Biochemist: A lone tryptophan sits among the many arginines of this site, on a MerR family transcriptional regulator from Actinomycetes.

The target sequence is: MLGAFETVLASPPAARPAPRRSARIGEVAALVGVRTSQLRLWEERGLLRPGRTPGTKYRVYDEAELRAAQVVALLRRGAYPFEIIEAVLGELRTTGSAQRVRAELGRREQELHARSLRRLRGSAALHDYLGDRGAAR

The starting 90-residue minibinder is: QEYLENPEQPLAALAFYLGDGNEKLVNRMVRLIRKIIKKFSKKDKKDFVKFVRELAKDQGVDLEELYREHKEDFVRDKNGNVIGVKERKQ

Predicted starting complex, target first:
């Protein structure tokens, strides 16, 4: 998880090629590996704020917003809570620093470890429930 | 609504959470558990939905939000019931 995250962040915004200035939601979804409905939900939750084309009102992701979408997708793939993603995006947008983003994630490492253990217990609880109810048929 | 009364939908959302984004694992969980709960009475299905919601609360997970986030990733039968999840190409 963090290794793939570091790769995304290792490409600083200032070293960008000029031709990739903006993208429409379908292109972003394909590039990031998510569905357009996920991008729309993240916008509803305030994680993403793409611009709109004049007249047609289609969403337009500039390079910074494309990078934000990549970060959100990577972290949601790892099941990070939206609260943590908001903090990470804050660091990304204010500093652009992969080091500061990594430090923010590092501060939350014990919470994320506890979350993994809690998820394992949840799986066990579901398994036990289904065993009890399935046997009682 | 529809989400709260149909066991397949909260199950799919919970499976996305428990599977930690592993679409193959999520799909296997949904398919296996659907086979088990198909044999449930109406009362047992309602109890299962209640259990899933309480488990999600204990986990700190908003199932409705997670369901909506992944709604288009679900494979559905002709009646709209979730029967699995789409697996993305690597």
């Amino acid at each position: 998880m963090l290794g793939a995250f570091e790769t995304v962040l290792a490409s600083p915004p200032a070293a960008r090629p000029a031709p990739r200035r903006s993208a429409r939601i379908g292109e972003v979804a394909a590039l990031v590996g998510v569905r357009t409905s996920q991008l729309r939900l993240w916008e509803e939750r305030g994680l993403l704020r793409p611009g709109r084309t004049p007249g047609t009102k289609y969403r337009v992701y500039d390079e910074a917003e494309l990078r934000a979408a990549q970060v959100v997708a990577l972290l949601r793939r790892g099941a990070y809570p939206f609260e943590i993603i908001e903090a990470v995006l804050g660091e990304l947008r204010t500093t652009g620093s992969a080091q500061r983003v990594r430090a923010e994630l590092g501060r939350r490492e014990q919470e994320l470890h506890a979350r993994s253990l809690r998820r394992l217990r949840g799986s066990a609880a579901l398994h036990d429930y289904l065993g009890d109810r399935g046997a009682a048929r | 609504q529809e989400y709260l009364e149909n066991p397949e939908q909260p199950l799919a959302a919970l499976a996305f959470y428990l599977g930690d984004g592993n679409e193959k694992l999520v799909n296997r969980m949904v398919r296996l558990i659907r086979k088990i709960i198909k044999k449930f009475s109406k009362k047992d299905k309602k109890d299962f939905v209640k259990f899933v919601r309480e488990l999600a609360k204990d986990q700190g997970v908003d199932l409705e939000e997670l369901y909506r986030e992944h709604k288009e990733d679900f494979v559905r039968d002709k009646n709209g019931n979730v029967i699995g999840v789409k697996e993305r190409k690597q």

How do they meet?

Structural biologist: Every structure and binding effect here is computed, not measured. The binder's first three helices gather around the target helix running from Arg118 to Arg133. Its fourth helix faces target Trp42 and the nearby Arg35, Arg45 and Arg76. Each round mutates the baseline, the best design so far.

Biochemist: True or false: L55F/R68Y would cost some binding.

Structural biologist: False; predicted binding is retained, and the baseline stays. Binder Phe55 rests on target Gly122, as leucine does. Tyr68 removes a positive charge near target Arg45 and touches Leu41, but contacts elsewhere are both gained and lost.

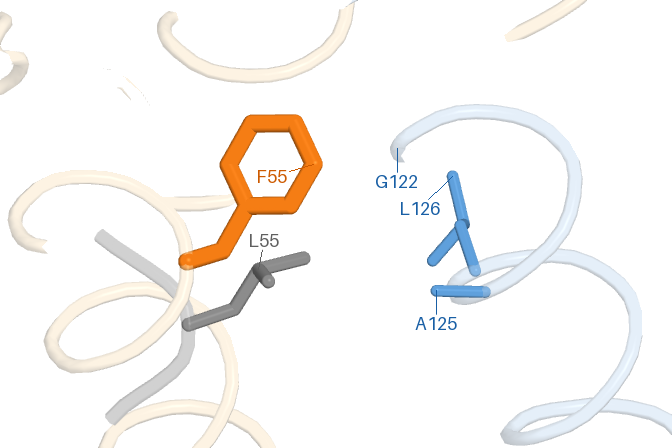
L55F beside target Gly122, Ala125 and Leu126, with the old side chain gray, the new one orange and target residues blue. Throughout, dashed lines are the polar contacts of just the one model drawn; some don't hold up in repeat predictions, and the text doesn't count them.

Biochemist: After Y17L/E72I, how well does it bind?

Structural biologist: Far less well, the prediction says, with no reliable placement. In the baseline, binder Tyr17 lies against target Arg119, and Glu72 hydrogen-bonds to target Arg35 and Ser37. Aliphatic replacements may suit these polar surroundings poorly.

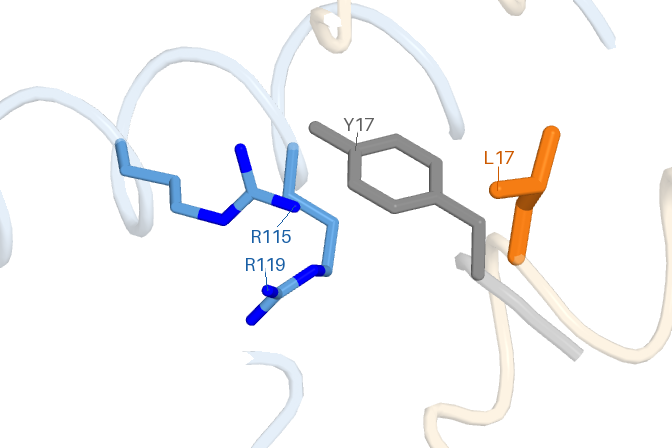
Y17L laid onto the baseline pose, near target Arg115 and Arg119.

Biochemist: Rank D20P/I33L/K39Q/L66F against the baseline: which binds more strongly?

Structural biologist: The baseline, by a wide predicted margin. Proline cannot keep binder Asp20's salt bridge to target Arg119, and I33L reshapes a contact with target Leu126 and Leu130. Binder Lys39 and Leu66 only graze the target. The variant's pose is uncertain, so blame is hard to assign.

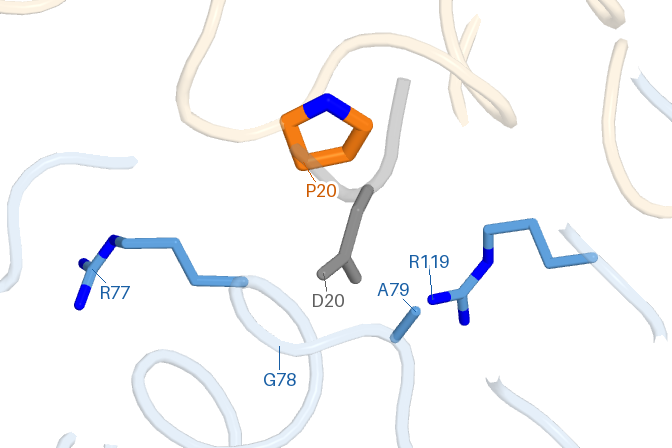
D20P overlaid on the baseline pose, with target Arg77, Ala79 and Arg119.

Biochemist: Imagine a version differing only by F51T/E65V/E69Q/R88Q. How would its affinity compare?

Structural biologist: Predicted affinity is much lower, and no convincing complex forms. Binder Glu65 and Glu69 lose the charges that pair with target Arg45 and Arg76. Also gone are Phe51's ring, against target Ala125, Leu126 and Tyr129, and Arg88, which hydrogen-bonds to target Gly33 and Gln38. Any of these could matter.

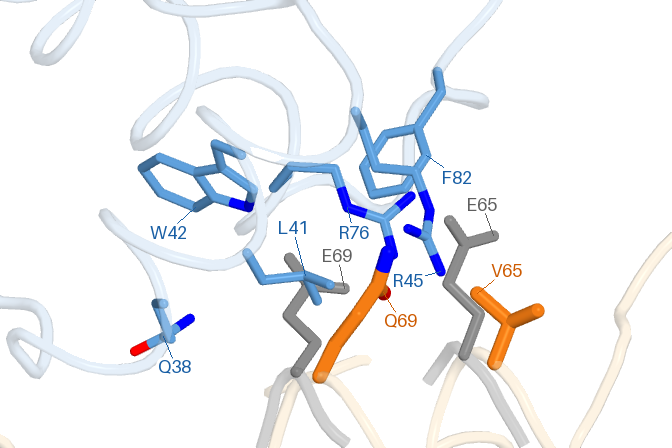
E69Q and E65V laid onto the baseline pose, facing target Trp42, Arg45, Arg76 and Phe82.

Biochemist: Is R68E/E72K a gain-of-affinity change?

Structural biologist: No, computed affinity is about unchanged, so neither mutation is kept. The binder shifts, and neither new side chain holds a steady contact. Relief of repulsion near target Arg45 may be offset by losing binder Glu72's hydrogen bonds and Glu65's salt bridge.

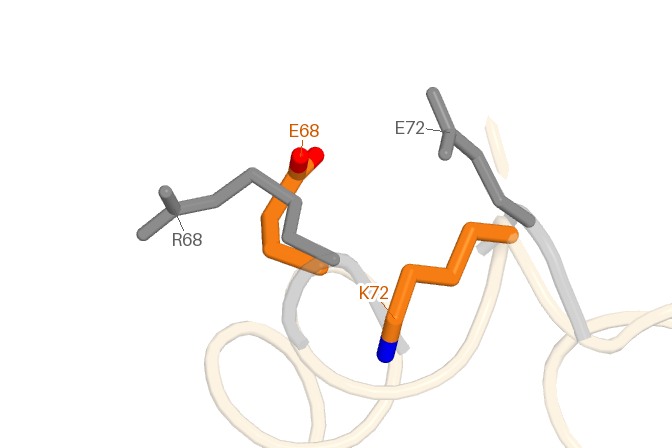
E72K and R68E, with the old binder laid onto the new pose and no target residue close enough to draw.

Biochemist: Does Y17Q/D20S/I33K/R88A favour binding or disfavour it?

Structural biologist: It strongly disfavours predicted binding, leaving the pose unresolved. The binder gives up a ring and an acid beside target Arg119, along with its own Arg88 side chain. Lys33 would also bring charge against target Leu126 and Leu130, which is probably costly.

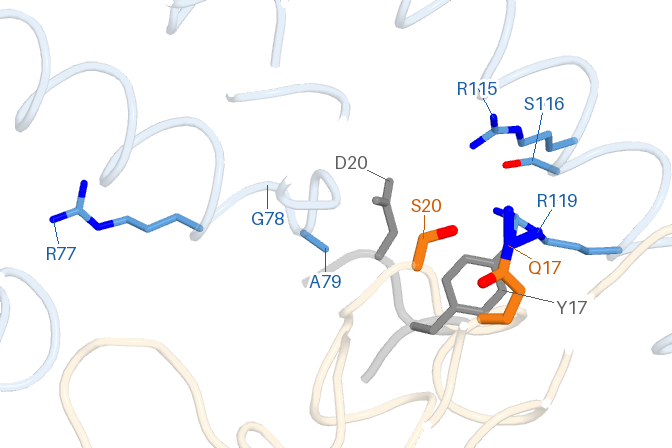
D20S and Y17Q near target Arg77, Arg115 and Arg119.

Biochemist: True or false: I33M/E69S would weaken binding.

Structural biologist: True, modelled binding drops, with no dependable pose. Binder Glu69 normally touches target Leu41, hydrogen-bonds to Trp42 and pairs with Arg76. Serine is uncharged and probably too short for that, though the flexible Met33, facing the target leucines, may contribute.

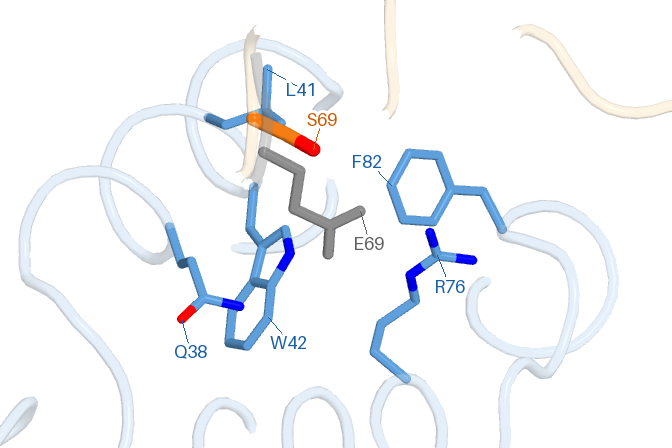
E69S overlaid on the baseline pose, near target Leu41, Trp42 and Arg76.

Biochemist: How well does it bind after L14P/F51L?

Structural biologist: Much less well, by prediction, and its placement is unclear. Binder Leu14 only brushes target Leu126, but proline could disrupt the binder's first helix. Leu51 may also cover target Ala125, Leu126 and Tyr129 less fully than phenylalanine does.

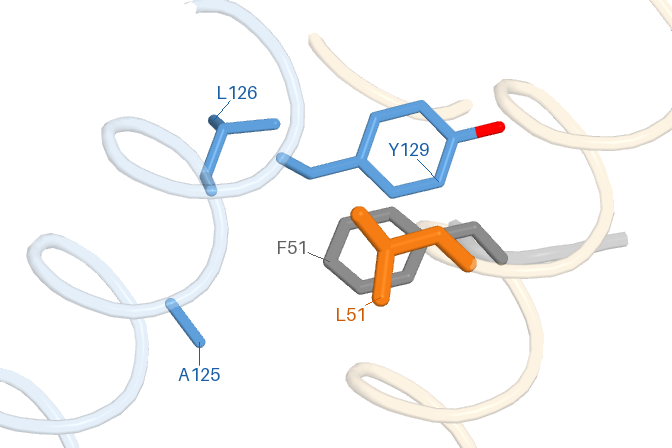
F51L laid onto the baseline pose, against target Ala125, Leu126 and Tyr129.

Biochemist: Which binds more strongly, E72Q/R88M or the baseline?

Structural biologist: The baseline is predicted to be stronger. Binder Gln72 leans on target Arg35 without glutamate's hydrogen bonds, while Met88 loses those to target Gly33 and Gln38. Loose contact seems a poor substitute for polar bonds here.

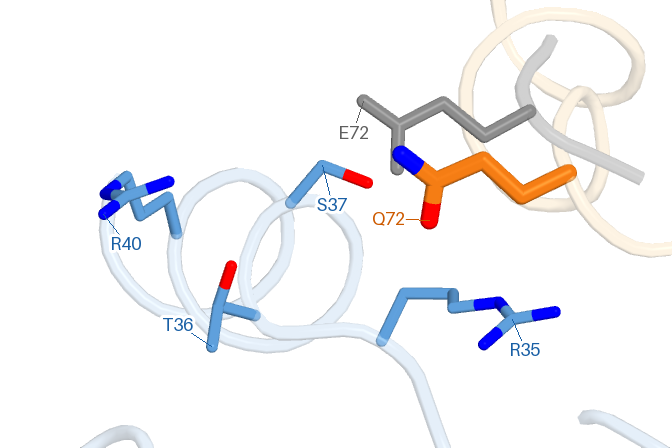
E72Q beside target Arg35, Ser37 and Arg40.

Biochemist: Suppose only D47L/E69Q changes. How would affinity compare?

Structural biologist: Expected affinity is far lower, with no settled pose. Binder Asp47 has a backbone hydrogen bond with target Tyr129, which leucine need not break. Gln69 keeps glutamate's length but lacks the charge for target Arg76, making it the likelier suspect.

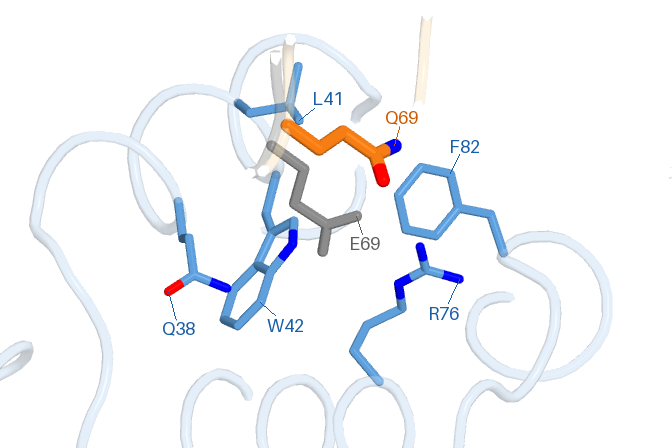
E69Q overlaid on the baseline pose, near target Gln38, Trp42 and Arg76.

Biochemist: Does L55F/D73E gain affinity?

Structural biologist: No, it reduces predicted affinity, and the pose is doubtful. Binder Asp73 forms a salt bridge with target Arg35, and the longer glutamate may fit less well. Phe55, facing target Gly122, appears tolerated in the first round, although alongside a different mutation.

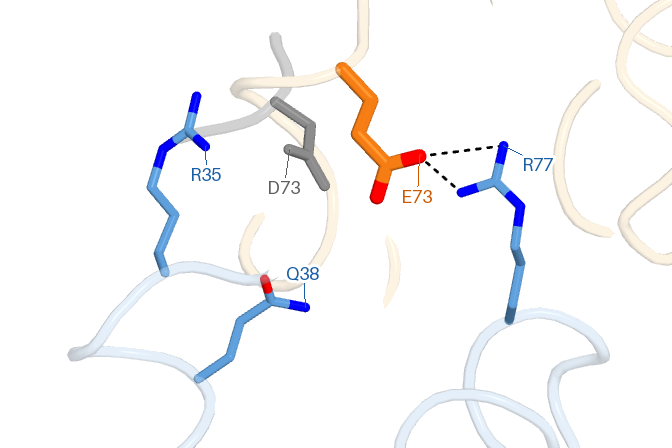
D73E beside target Arg35, Gln38 and Arg77.

Biochemist: Is binding favoured or disfavoured by Y17D/R68E?

Structural biologist: Strongly favoured in the prediction, and this becomes the baseline. Binder Asp17 keeps the backbone hydrogen bond to target Arg119 and adds a salt bridge. Glu68 touches target Leu41 and removes the like charge near Arg45. Elsewhere, binder Glu23 pairs with target Arg35, and Glu65 switches from target Arg45 to Arg76. Better charge matching is the likely reason, though neither mutation is tested alone.

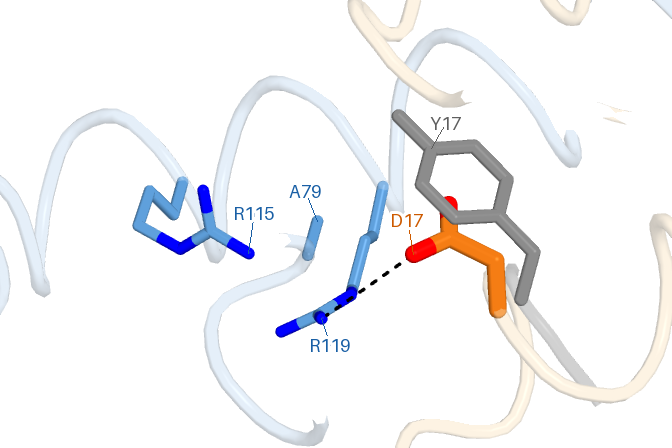
Y17D near target Ala79, Arg115 and Arg119.

Biochemist: True or false: E69D/R88V would cost this new baseline some binding.

Structural biologist: True, the computed loss is large, with no trustworthy pose. Binder Asp69 keeps the charge but may not reach target Gln38, Trp42 and Arg76 as glutamate does. Valine also replaces binder Arg88, which contacts target Gly33 and Arg35, so length may be only part of it.

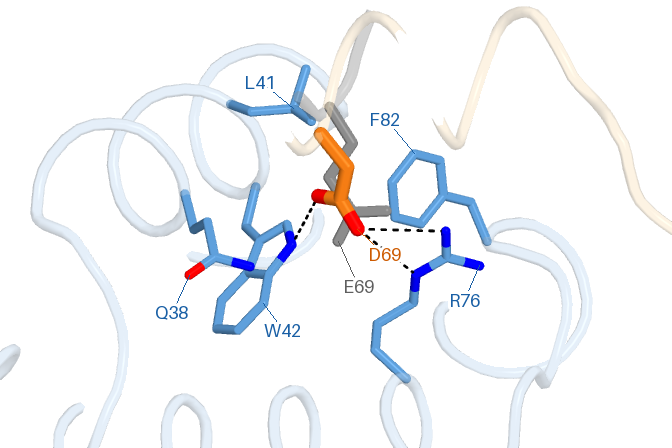
E69D laid onto the baseline pose, facing target Gln38, Trp42 and Arg76.

Biochemist: After I33F/D44E/F48I/E69Q, how does it bind?

Structural biologist: Far less well in the model, and the binder shifts. Its Gln69 has no stable contact, and Ile48 keeps target Leu130 but loses Leu126 and Tyr129. Those losses plausibly dominate, since binder Phe33 still meets both target leucines and Glu44 trades target Arg133 for Arg137.

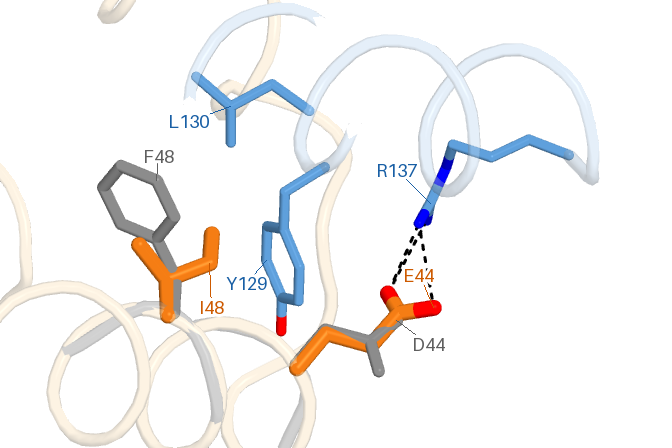
F48I and D44E near target Tyr129, Leu130 and Arg137, with the old binder laid onto the new pose.

Biochemist: Rank P10A/L25F/D44E/E54K against the baseline.

Structural biologist: The variant is predicted to be stronger, and all four mutations carry forward. Binder Asp44 pairs with target Arg133, whereas the longer Glu44 reaches both Arg133 and Arg137, although binder Asp47 loses its bonds to the target. Binder positions 10, 25 and 54 make no lasting contact before or after, but could help indirectly.

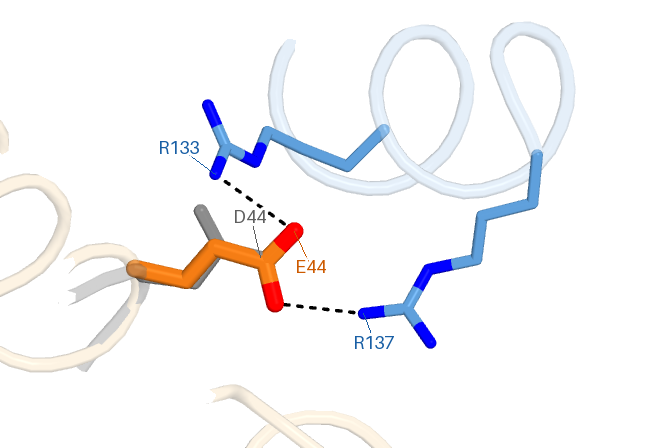
D44E with target Arg133 and Arg137.

Biochemist: Imagine adding only V26I/I33Y. How would affinity compare?

Structural biologist: Predicted affinity is higher, and both are kept. Binder Tyr33 retains isoleucine's contacts with target Leu126 and Leu130, and also touches and hydrogen-bonds to His127. A ring with a polar tip seems to suit this edge of the hydrophobic patch. Binder position 26 has no steady contact either way, so its share is unknown.

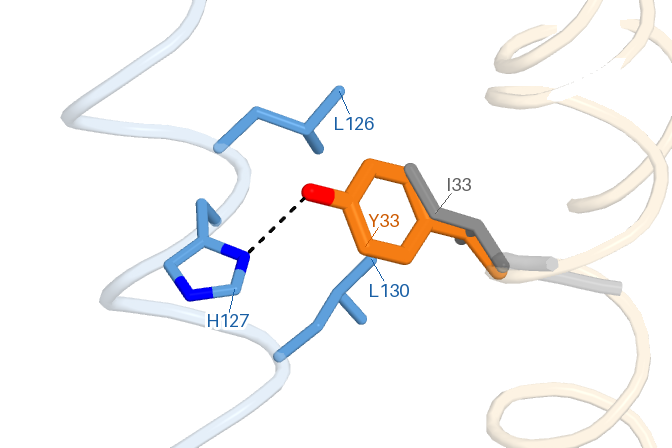
I33Y against target Leu126, His127 and Leu130.

Biochemist: Which design is best overall?

Structural biologist: This last one, predicted to bind far better than the start. It carries P10A/Y17D/L25F/V26I/I33Y/D44E/E54K/R68E.

Its sequence is: QEYLENPEQALAALAFDLGDGNEKFINRMVRLYRKIIKKFSKKEKKDFVKFVRKLAKDQGVDLEELYEEHKEDFVRDKNGNVIGVKERKQ

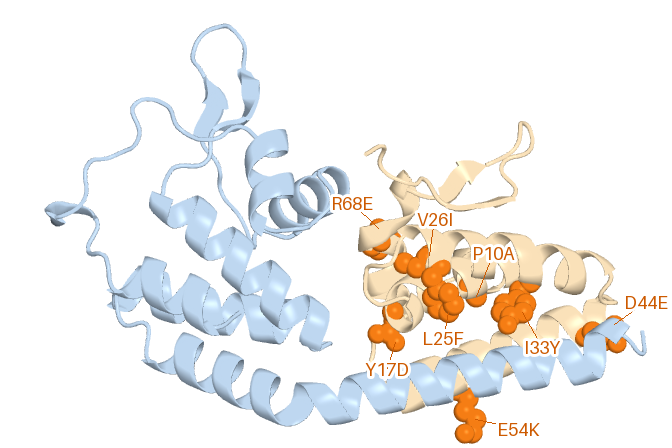
The final complex, with the target pale blue, the binder pale orange and side chains that differ from the start as orange spheres.

Biochemist: So what does this target want from a binder?

Structural biologist: The predictions favour a hydrophobic grip on one target helix, with acids for the surrounding arginines. Binder Tyr33, Phe48 and Phe51 together cover target Leu126, Tyr129 and Leu130, with Tyr33 also bonding to target His127. Among the binder's acids, Asp17 and Asp20 meet target Arg119, Glu23 and Asp73 meet target Arg35, Glu44 meets target Arg137, and Glu65 and Glu69 meet target Arg76.

They also favour keeping binder Glu69, the partner of target Trp42, and binder Arg88, which hydrogen-bonds to the target backbone despite its positive charge. Every variant replacing either fares worse, though always with other mutations present. With the same caution, they argue against shrinking the binder's aromatics at 48 and 51, putting a charge at 33, lengthening Asp73, or placing proline at 14 or 20.